# Nanobody substitutions against a winged helix-turn-helix protein

The target is a winged helix-turn-helix domain-containing protein from Comamonadaceae, possibly one domain of it: MIAPMQHSVSFLDALGHGMADKRIDILRQIGQGGSISQAARAVGVSYKAAWQALDTLTNLAGAPLVERVVGGVGGGGARLTPAGRQLLEAADAMRQM

Starting nanobody, numbered sequentially like the target: EVQLQASGGGFVQPGGSLRLSCAASGYTDDDYAVGWFRQAPGKEREFVSAISIGEDEFTYYADSVKGRFTISRDNSKNTVYLQMNSLRAEDTATYYCAPVMPGGGGTFYPTYGYWGQGTQVTVSS

Structure prediction before any mutation:
């Protein structure tokens, strides 16, 4: 718990406050709706920009943040990895300070 | 669930061309990209190229294939193509396609746990 929180704070600082809000918003929308295209519309960016935001966040995090259900009983879709959920939790905790 | 099947491999001389196809079946949506990977015997699987399926089309290429390979899609046929020109002996491999997600730094990782049989490309005199 402590290490992931500390790691996430350093990561958010590297992103910068303005850009971090938009990119974190995209990730939050993916976690809520399971769709990258819907997340892009909700945040008001292009589909390509949402995909690029994911690539940037993934590069900074050093771990996959979004995964696709493959061959499963529930069908396809996008959802957060454990790292993606931890990043959102840290971002939410920072906003409440 | 989406299932992707690669086809179109064959034998070709150096400098020749082949076009691979990756046909999608099952559940499909626009929240993935299709990536091509290749694996030569005794080597690790490596990323070749990727293309988005959604509203905006964007493409990526490994440095080793830039300028020689072109990825494209026909969403009306649920198919992605890899046009391979100026083929070299080192392009010899089994080629696979899979759904992918961003891996950071312009790379991609496959979301499949199972790769299927792939399609063989052999470049030899």

All structures here, and all gains, losses and ties, are computed rather than measured.

## D30->N

Is the binder predicted to bind the target better with D30->N?

Result: No, about the same. In CDR1, D30 hydrogen-bonds to target S37 and, through its backbone, to target Y47. The neutral N30 keeps only the backbone bond, suggesting that the S37 bond contributes little. The starting design remains the incumbent, the best so far.

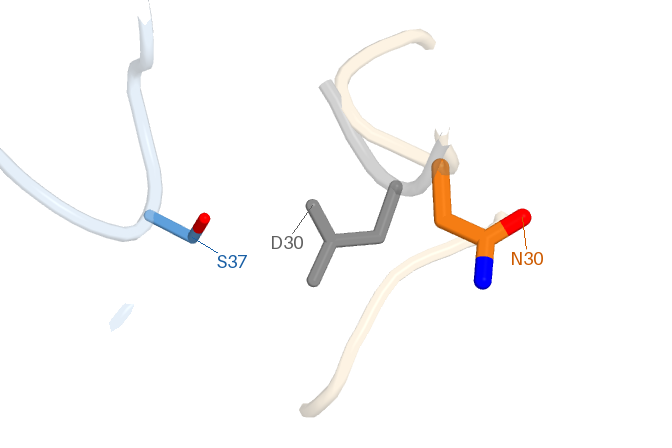
D30->N near target S37, with the old side chain gray, the new one orange and target residues blue. Here and below, any dashes link polar atoms that lie close in one sampled model; only those that persist from model to model count as bonds in the text.

## P99->E and P102->W

How would you characterise the modelled impact of P99->E and P102->W on the bound state?

Result: It is destabilised, and the incumbent stays. In CDR3, P99 only grazes target R68, while P102 rests against helical target residues W51, L54 and D55. The candidate yields no reliable pose. Tryptophan may be too bulky for that site, but either substitution could be responsible.

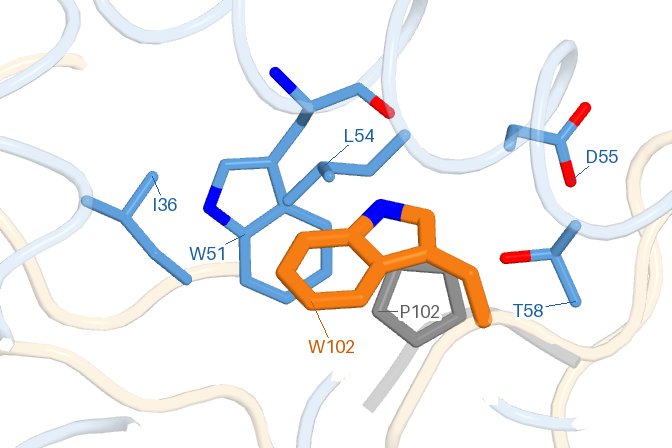
P102->W with target W51, L54 and D55.

## D31->E

Does D31->E leave the target bound more firmly than the incumbent does, by prediction?

Result: No, just as firmly, so it is not kept. CDR1's D31 packs against target S35 and I36 and hydrogen-bonds to S35, S37 and the backbone of I36 and S37. The longer E31 preserves most of this, losing the bond to S37's backbone while its own backbone bonds to target R68. The exchange appears even.

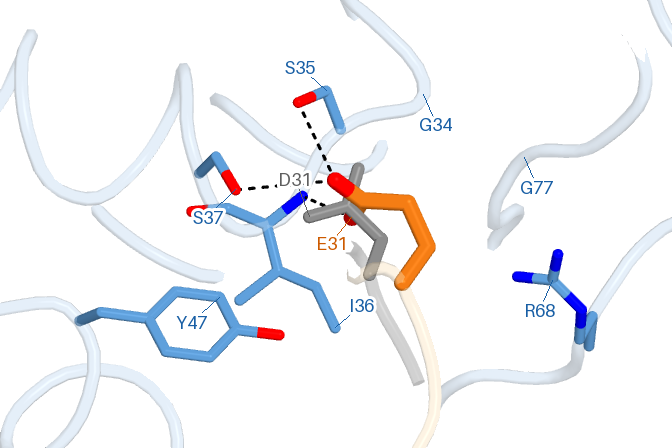
D31->E with target S35, I36, S37 and R68.

## D56->I

If D56->I went into the binder, would the modelled complex be more or less stable?

Result: Less stable, and the incumbent stands. D56, in CDR2, lies against target Y47 and hydrogen-bonds to the backbone of target K48. I56 makes no lasting contact, and binder F58 also loses its packing with Y47. Isoleucine's side chain cannot accept a hydrogen bond, which probably removes an anchor for the loop.

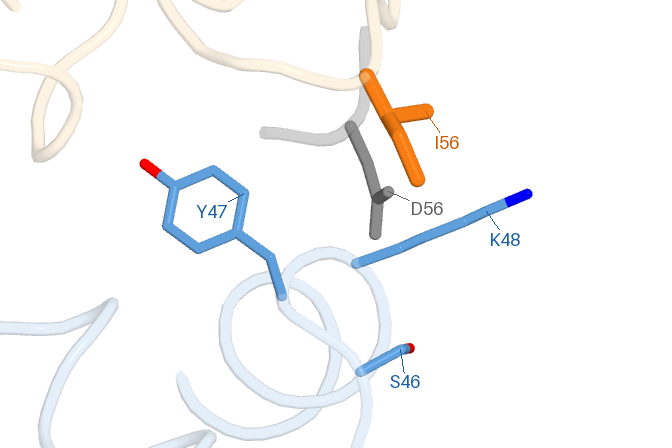
D56->I beside target S46, Y47 and K48.

## D31->T and P102->I

Is the binder expected to bind better with D31->T and P102->I?

Result: No, far worse, and both are discarded. No dependable pose emerges to replace D31's hydrogen bonds around target S35 and S37 or P102's packing at target W51. Both new side chains branch close to the backbone and might crowd their sites, though their effects cannot be separated.

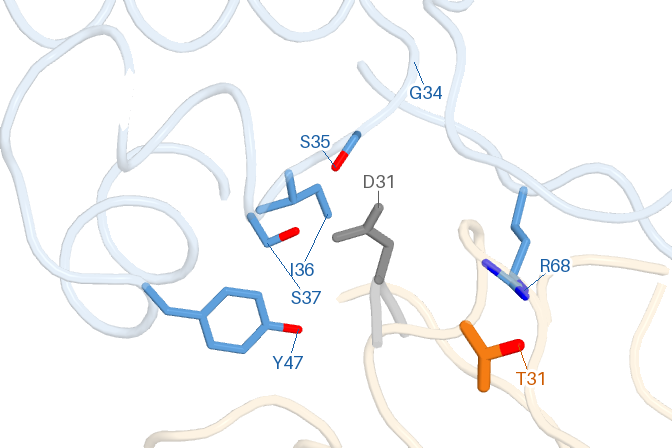
D31->T, laid onto the earlier design's pose, with target S35, I36 and S37.

## F58->N

What is the computed impact of F58->N on the bound state?

Result: It is destabilised, so F58 stays. This CDR2 ring packs against target Y47, K48 and W51, and with N58 the binder's placement becomes uncertain. A small polar amide is probably a poor cover for two aromatic rings and the hydrocarbon stem of a lysine.

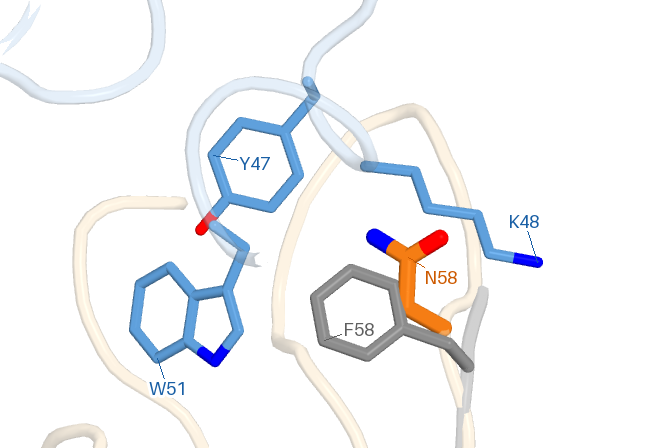
F58->N with target Y47, K48 and W51.

## D56->L

Would you expect D56->L to hold the target more firmly than the incumbent does?

Result: No, the prediction is much less firmly, and D56 remains. The candidate has no trustworthy pose. Like isoleucine, leucine cannot reproduce aspartate's bond to the target K48 backbone. Together they suggest that this position needs a polar acceptor more than extra hydrophobic surface against target Y47.

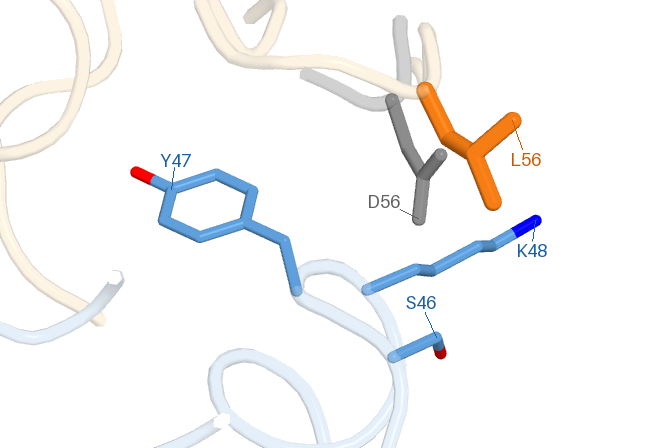
D56->L beside target S46, Y47 and K48.

## D31->G

With D31->G, would the predicted complex be more or less stable?

Result: More stable, and this candidate becomes the incumbent. G31 gives up aspartate's hydrogen bonds and merely brushes target I36, Y47 and W51. Binder D29 also loses its salt bridge to target R68, and binder M101 its packing with W51 and R68. These losses do not explain the gain. Glycine may let CDR1 adopt a shape that the other residues tried here disfavor.

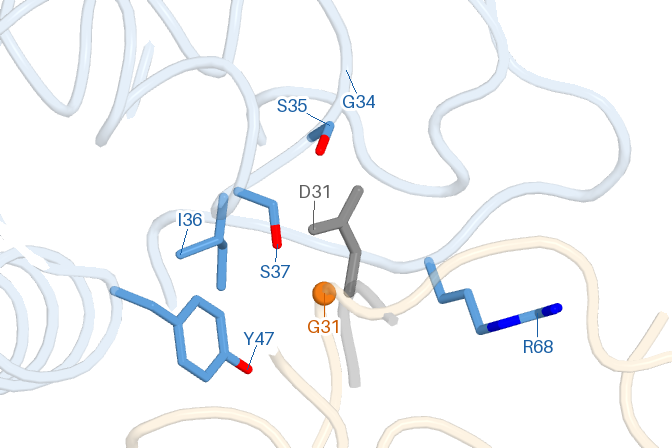
D31->G with target S35, I36, S37 and Y47.

## Y32->F and Y109->R

Does the binder show better predicted binding with Y32->F and Y109->R?

Result: Yes, better, and both carry forward. In CDR1, F32 keeps the backbone bond that Y32 now makes to target Y47. In CDR3, R109 packs against target P64 as Y109 does, and restores a hydrogen bond to the backbone of target V66 that the starting design has. Binder D56 loses packing with target K48. Arginine's long, hydrogen-donating side chain may suit the edge of the V66 strand, but neither substitution can be credited alone.

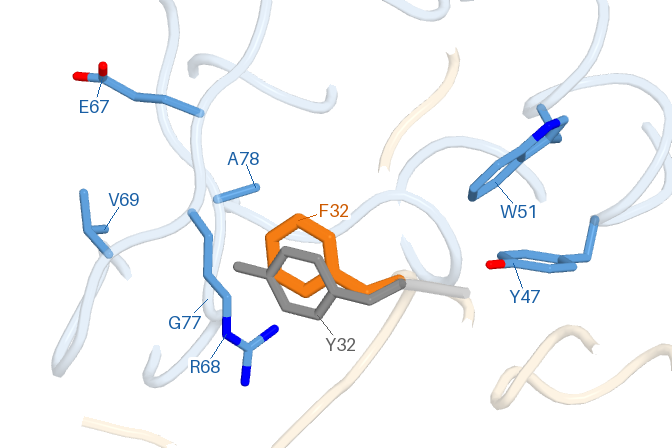
Y32->F with target Y47, W51, R68 and A78.

## F32->Q

How would you describe the modelled effect of F32->Q on the bound state?

Result: It is essentially unaltered, and F32 stays. Q32 retains the backbone bond to target Y47, and binder G31 gains one to target S37. Position 32 seems to work mainly through its backbone, so an aromatic ring is dispensable.

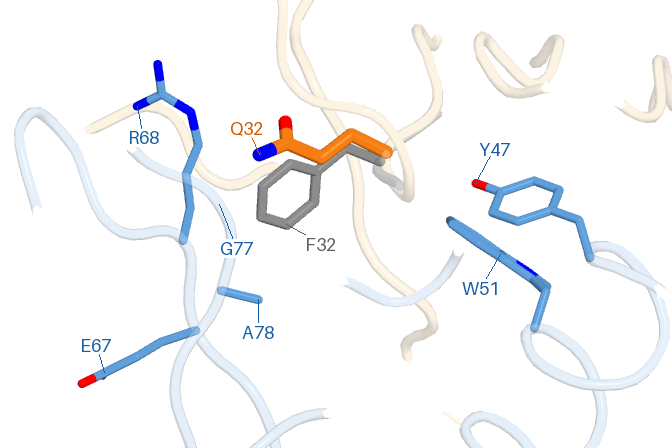
F32->Q with target Y47, W51, R68 and A78.

## P102->R

Is the target held more firmly with P102->R than by the incumbent, as computed?

Result: No, far less firmly, so P102 is retained. Arginine might seem a natural partner for target D55, yet no credible pose results. This single substitution shows that position 102 matters in itself. Proline probably both fits against target W51 and L54 and shapes CDR3, a reading consistent with the tryptophan and isoleucine candidates.

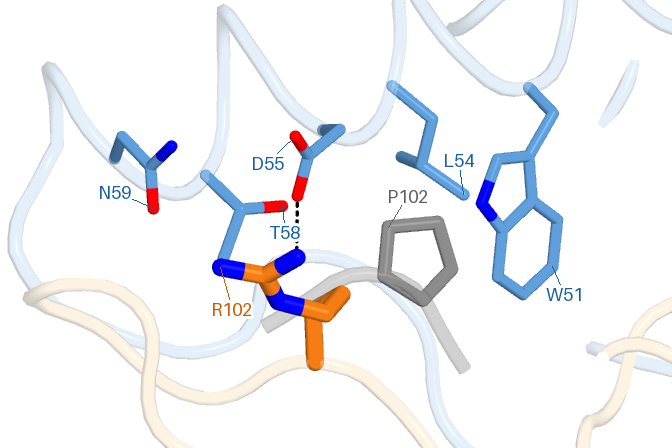
P102->R with target W51, L54 and D55.

## G31->V and F108->G

If G31->V and F108->G went in together, would the modelled complex be more or less stable?

Result: Much less stable, and neither is kept. In the incumbent, G31's backbone bonds to target Y47 and CDR3's F108 packs against target W51. The candidate cannot be placed with confidence. Valine may crowd CDR1, or glycine may loosen CDR3 and uncover W51; the pair leaves this open.

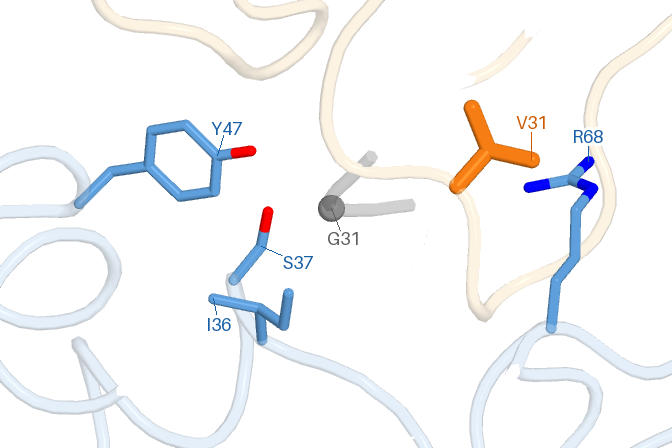
G31->V, laid onto the earlier design's pose, with target I36, S37 and Y47.

## M101->L

Is binding predicted to be better with M101->L?

Result: Yes, better, giving a new incumbent. CDR3's M101 packs against target I36 and V66, whereas L101 lies against V66 and E67. Leucine is still hydrophobic but shorter and less flexible, and may sit more snugly along this target strand.

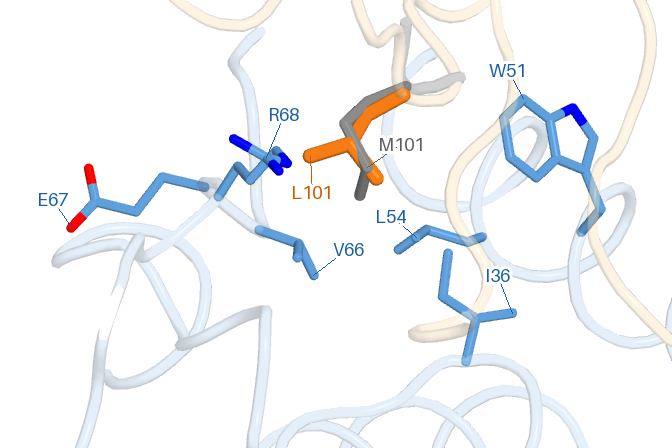
M101->L with target I36, V66 and E67.

## F108->I

How would you characterise the computed impact of F108->I on the bound state?

Result: It is about unaltered, and F108 stays. I108 makes only glancing contact with target W51, where the ring packs. Meanwhile, binder F32 gains packing with target A78, binder D56 with target K48, and binder Y60 hydrogen-bonds to W51. These gains may offset the loss.

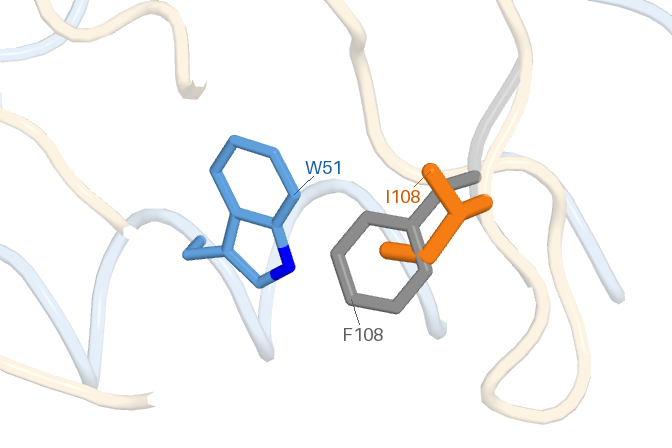
F108->I beside target W51.

## D30->N, revisited

In the present incumbent, does D30->N leave the target bound more firmly in the model?

Result: No, just as firmly, and D30 remains. It now rests against G77 in a target loop, while N30 only skims target S37. Binder E1 gains a salt bridge to target R68. Tying on both backgrounds suggests that the charge at position 30 matters little.

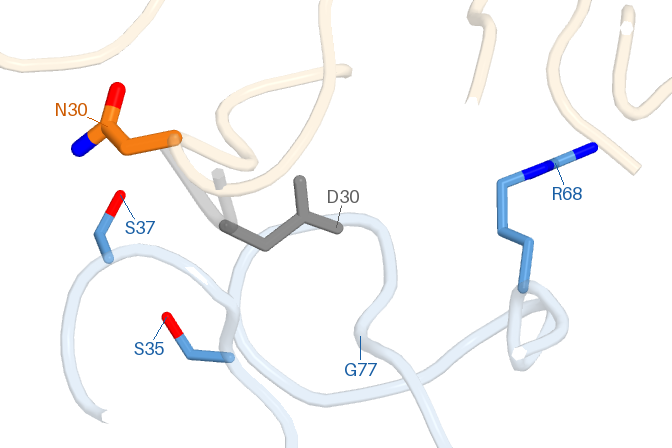
D30->N with target S37, R68 and G77.

## S52->G and L101->P

With S52->G and L101->P, would the predicted complex be more or less stable?

Result: Much less stable, so the incumbent stands. CDR2's S52 packs against target Y47, which G52 hardly reaches. P101 trades leucine's packing on target V66 and E67 for faint contact with W51 and V66. Further along CDR3, G106 loses its backbone bond to target D55, F108 its packing with W51, and R109 its bond to V66's backbone. New contacts, from binder D30 to target I36 and R68 and from binder F32 to I36, do not compensate. Proline may distort CDR3, though S52->G could share the responsibility.

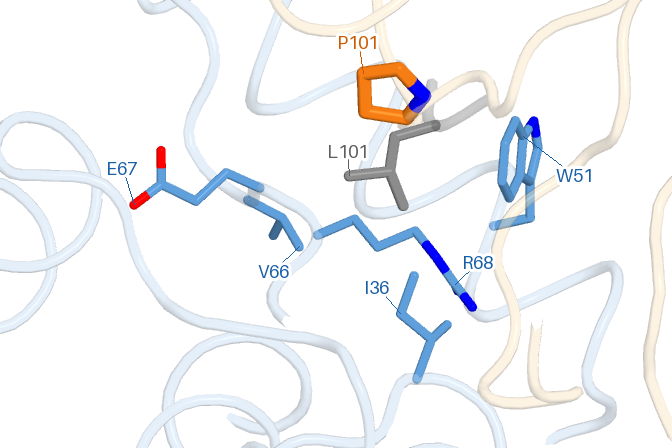
L101->P with target W51, V66 and E67.

## The best design and what this target wants

The best design carries D31->G, Y32->F, M101->L and Y109->R. It has a confidently modelled interface and is predicted to bind far better than the starting nanobody.

Final sequence: EVQLQASGGGFVQPGGSLRLSCAASGYTDDGFAVGWFRQAPGKEREFVSAISIGEDEFTYYADSVKGRFTISRDNSKNTVYLQMNSLRAEDTATYYCAPVLPGGGGTFRPTYGYWGQGTQVTVSS

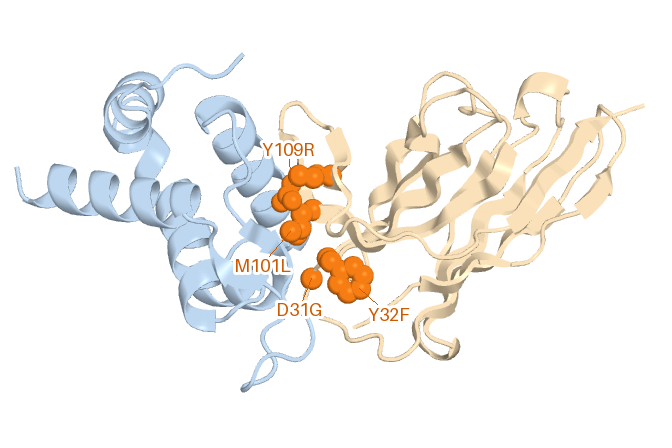
The final complex, with the target pale blue, the binder pale orange and side chains that differ from the start as orange spheres.

The predictions favor close packing on the target's helical surface around Y47 and W51. At the binder's positions, that means an aromatic ring at 58, proline at 102 and aspartate at 56 to bond with the target backbone. Binder A33, S52 and F108 add packing there, although isoleucine serves equally at 108. The backbones of binder G104, G105 and G106 bond to target D55, and binder E55 pairs with target R41, but these positions are untested.

Along the target's V66 to R68 strand, the predictions favor leucine at binder position 101, with P99 and T111 resting against R68. R109 reaches target P64 and the V66 backbone, though its benefit is seen only together with F32. In CDR1, glycine is preferred at 31 despite making fewer hydrogen bonds, while 30 and 32 tolerate the alternatives tried.

The predictions argue most clearly against aliphatic residues at binder position 56, asparagine at 58 and arginine at 102. Threonine or valine at 31, glycine at 52 or 108, glutamate at 99, proline at 101, and tryptophan or isoleucine at 102 also warrant caution, although each fares poorly only as part of a pair.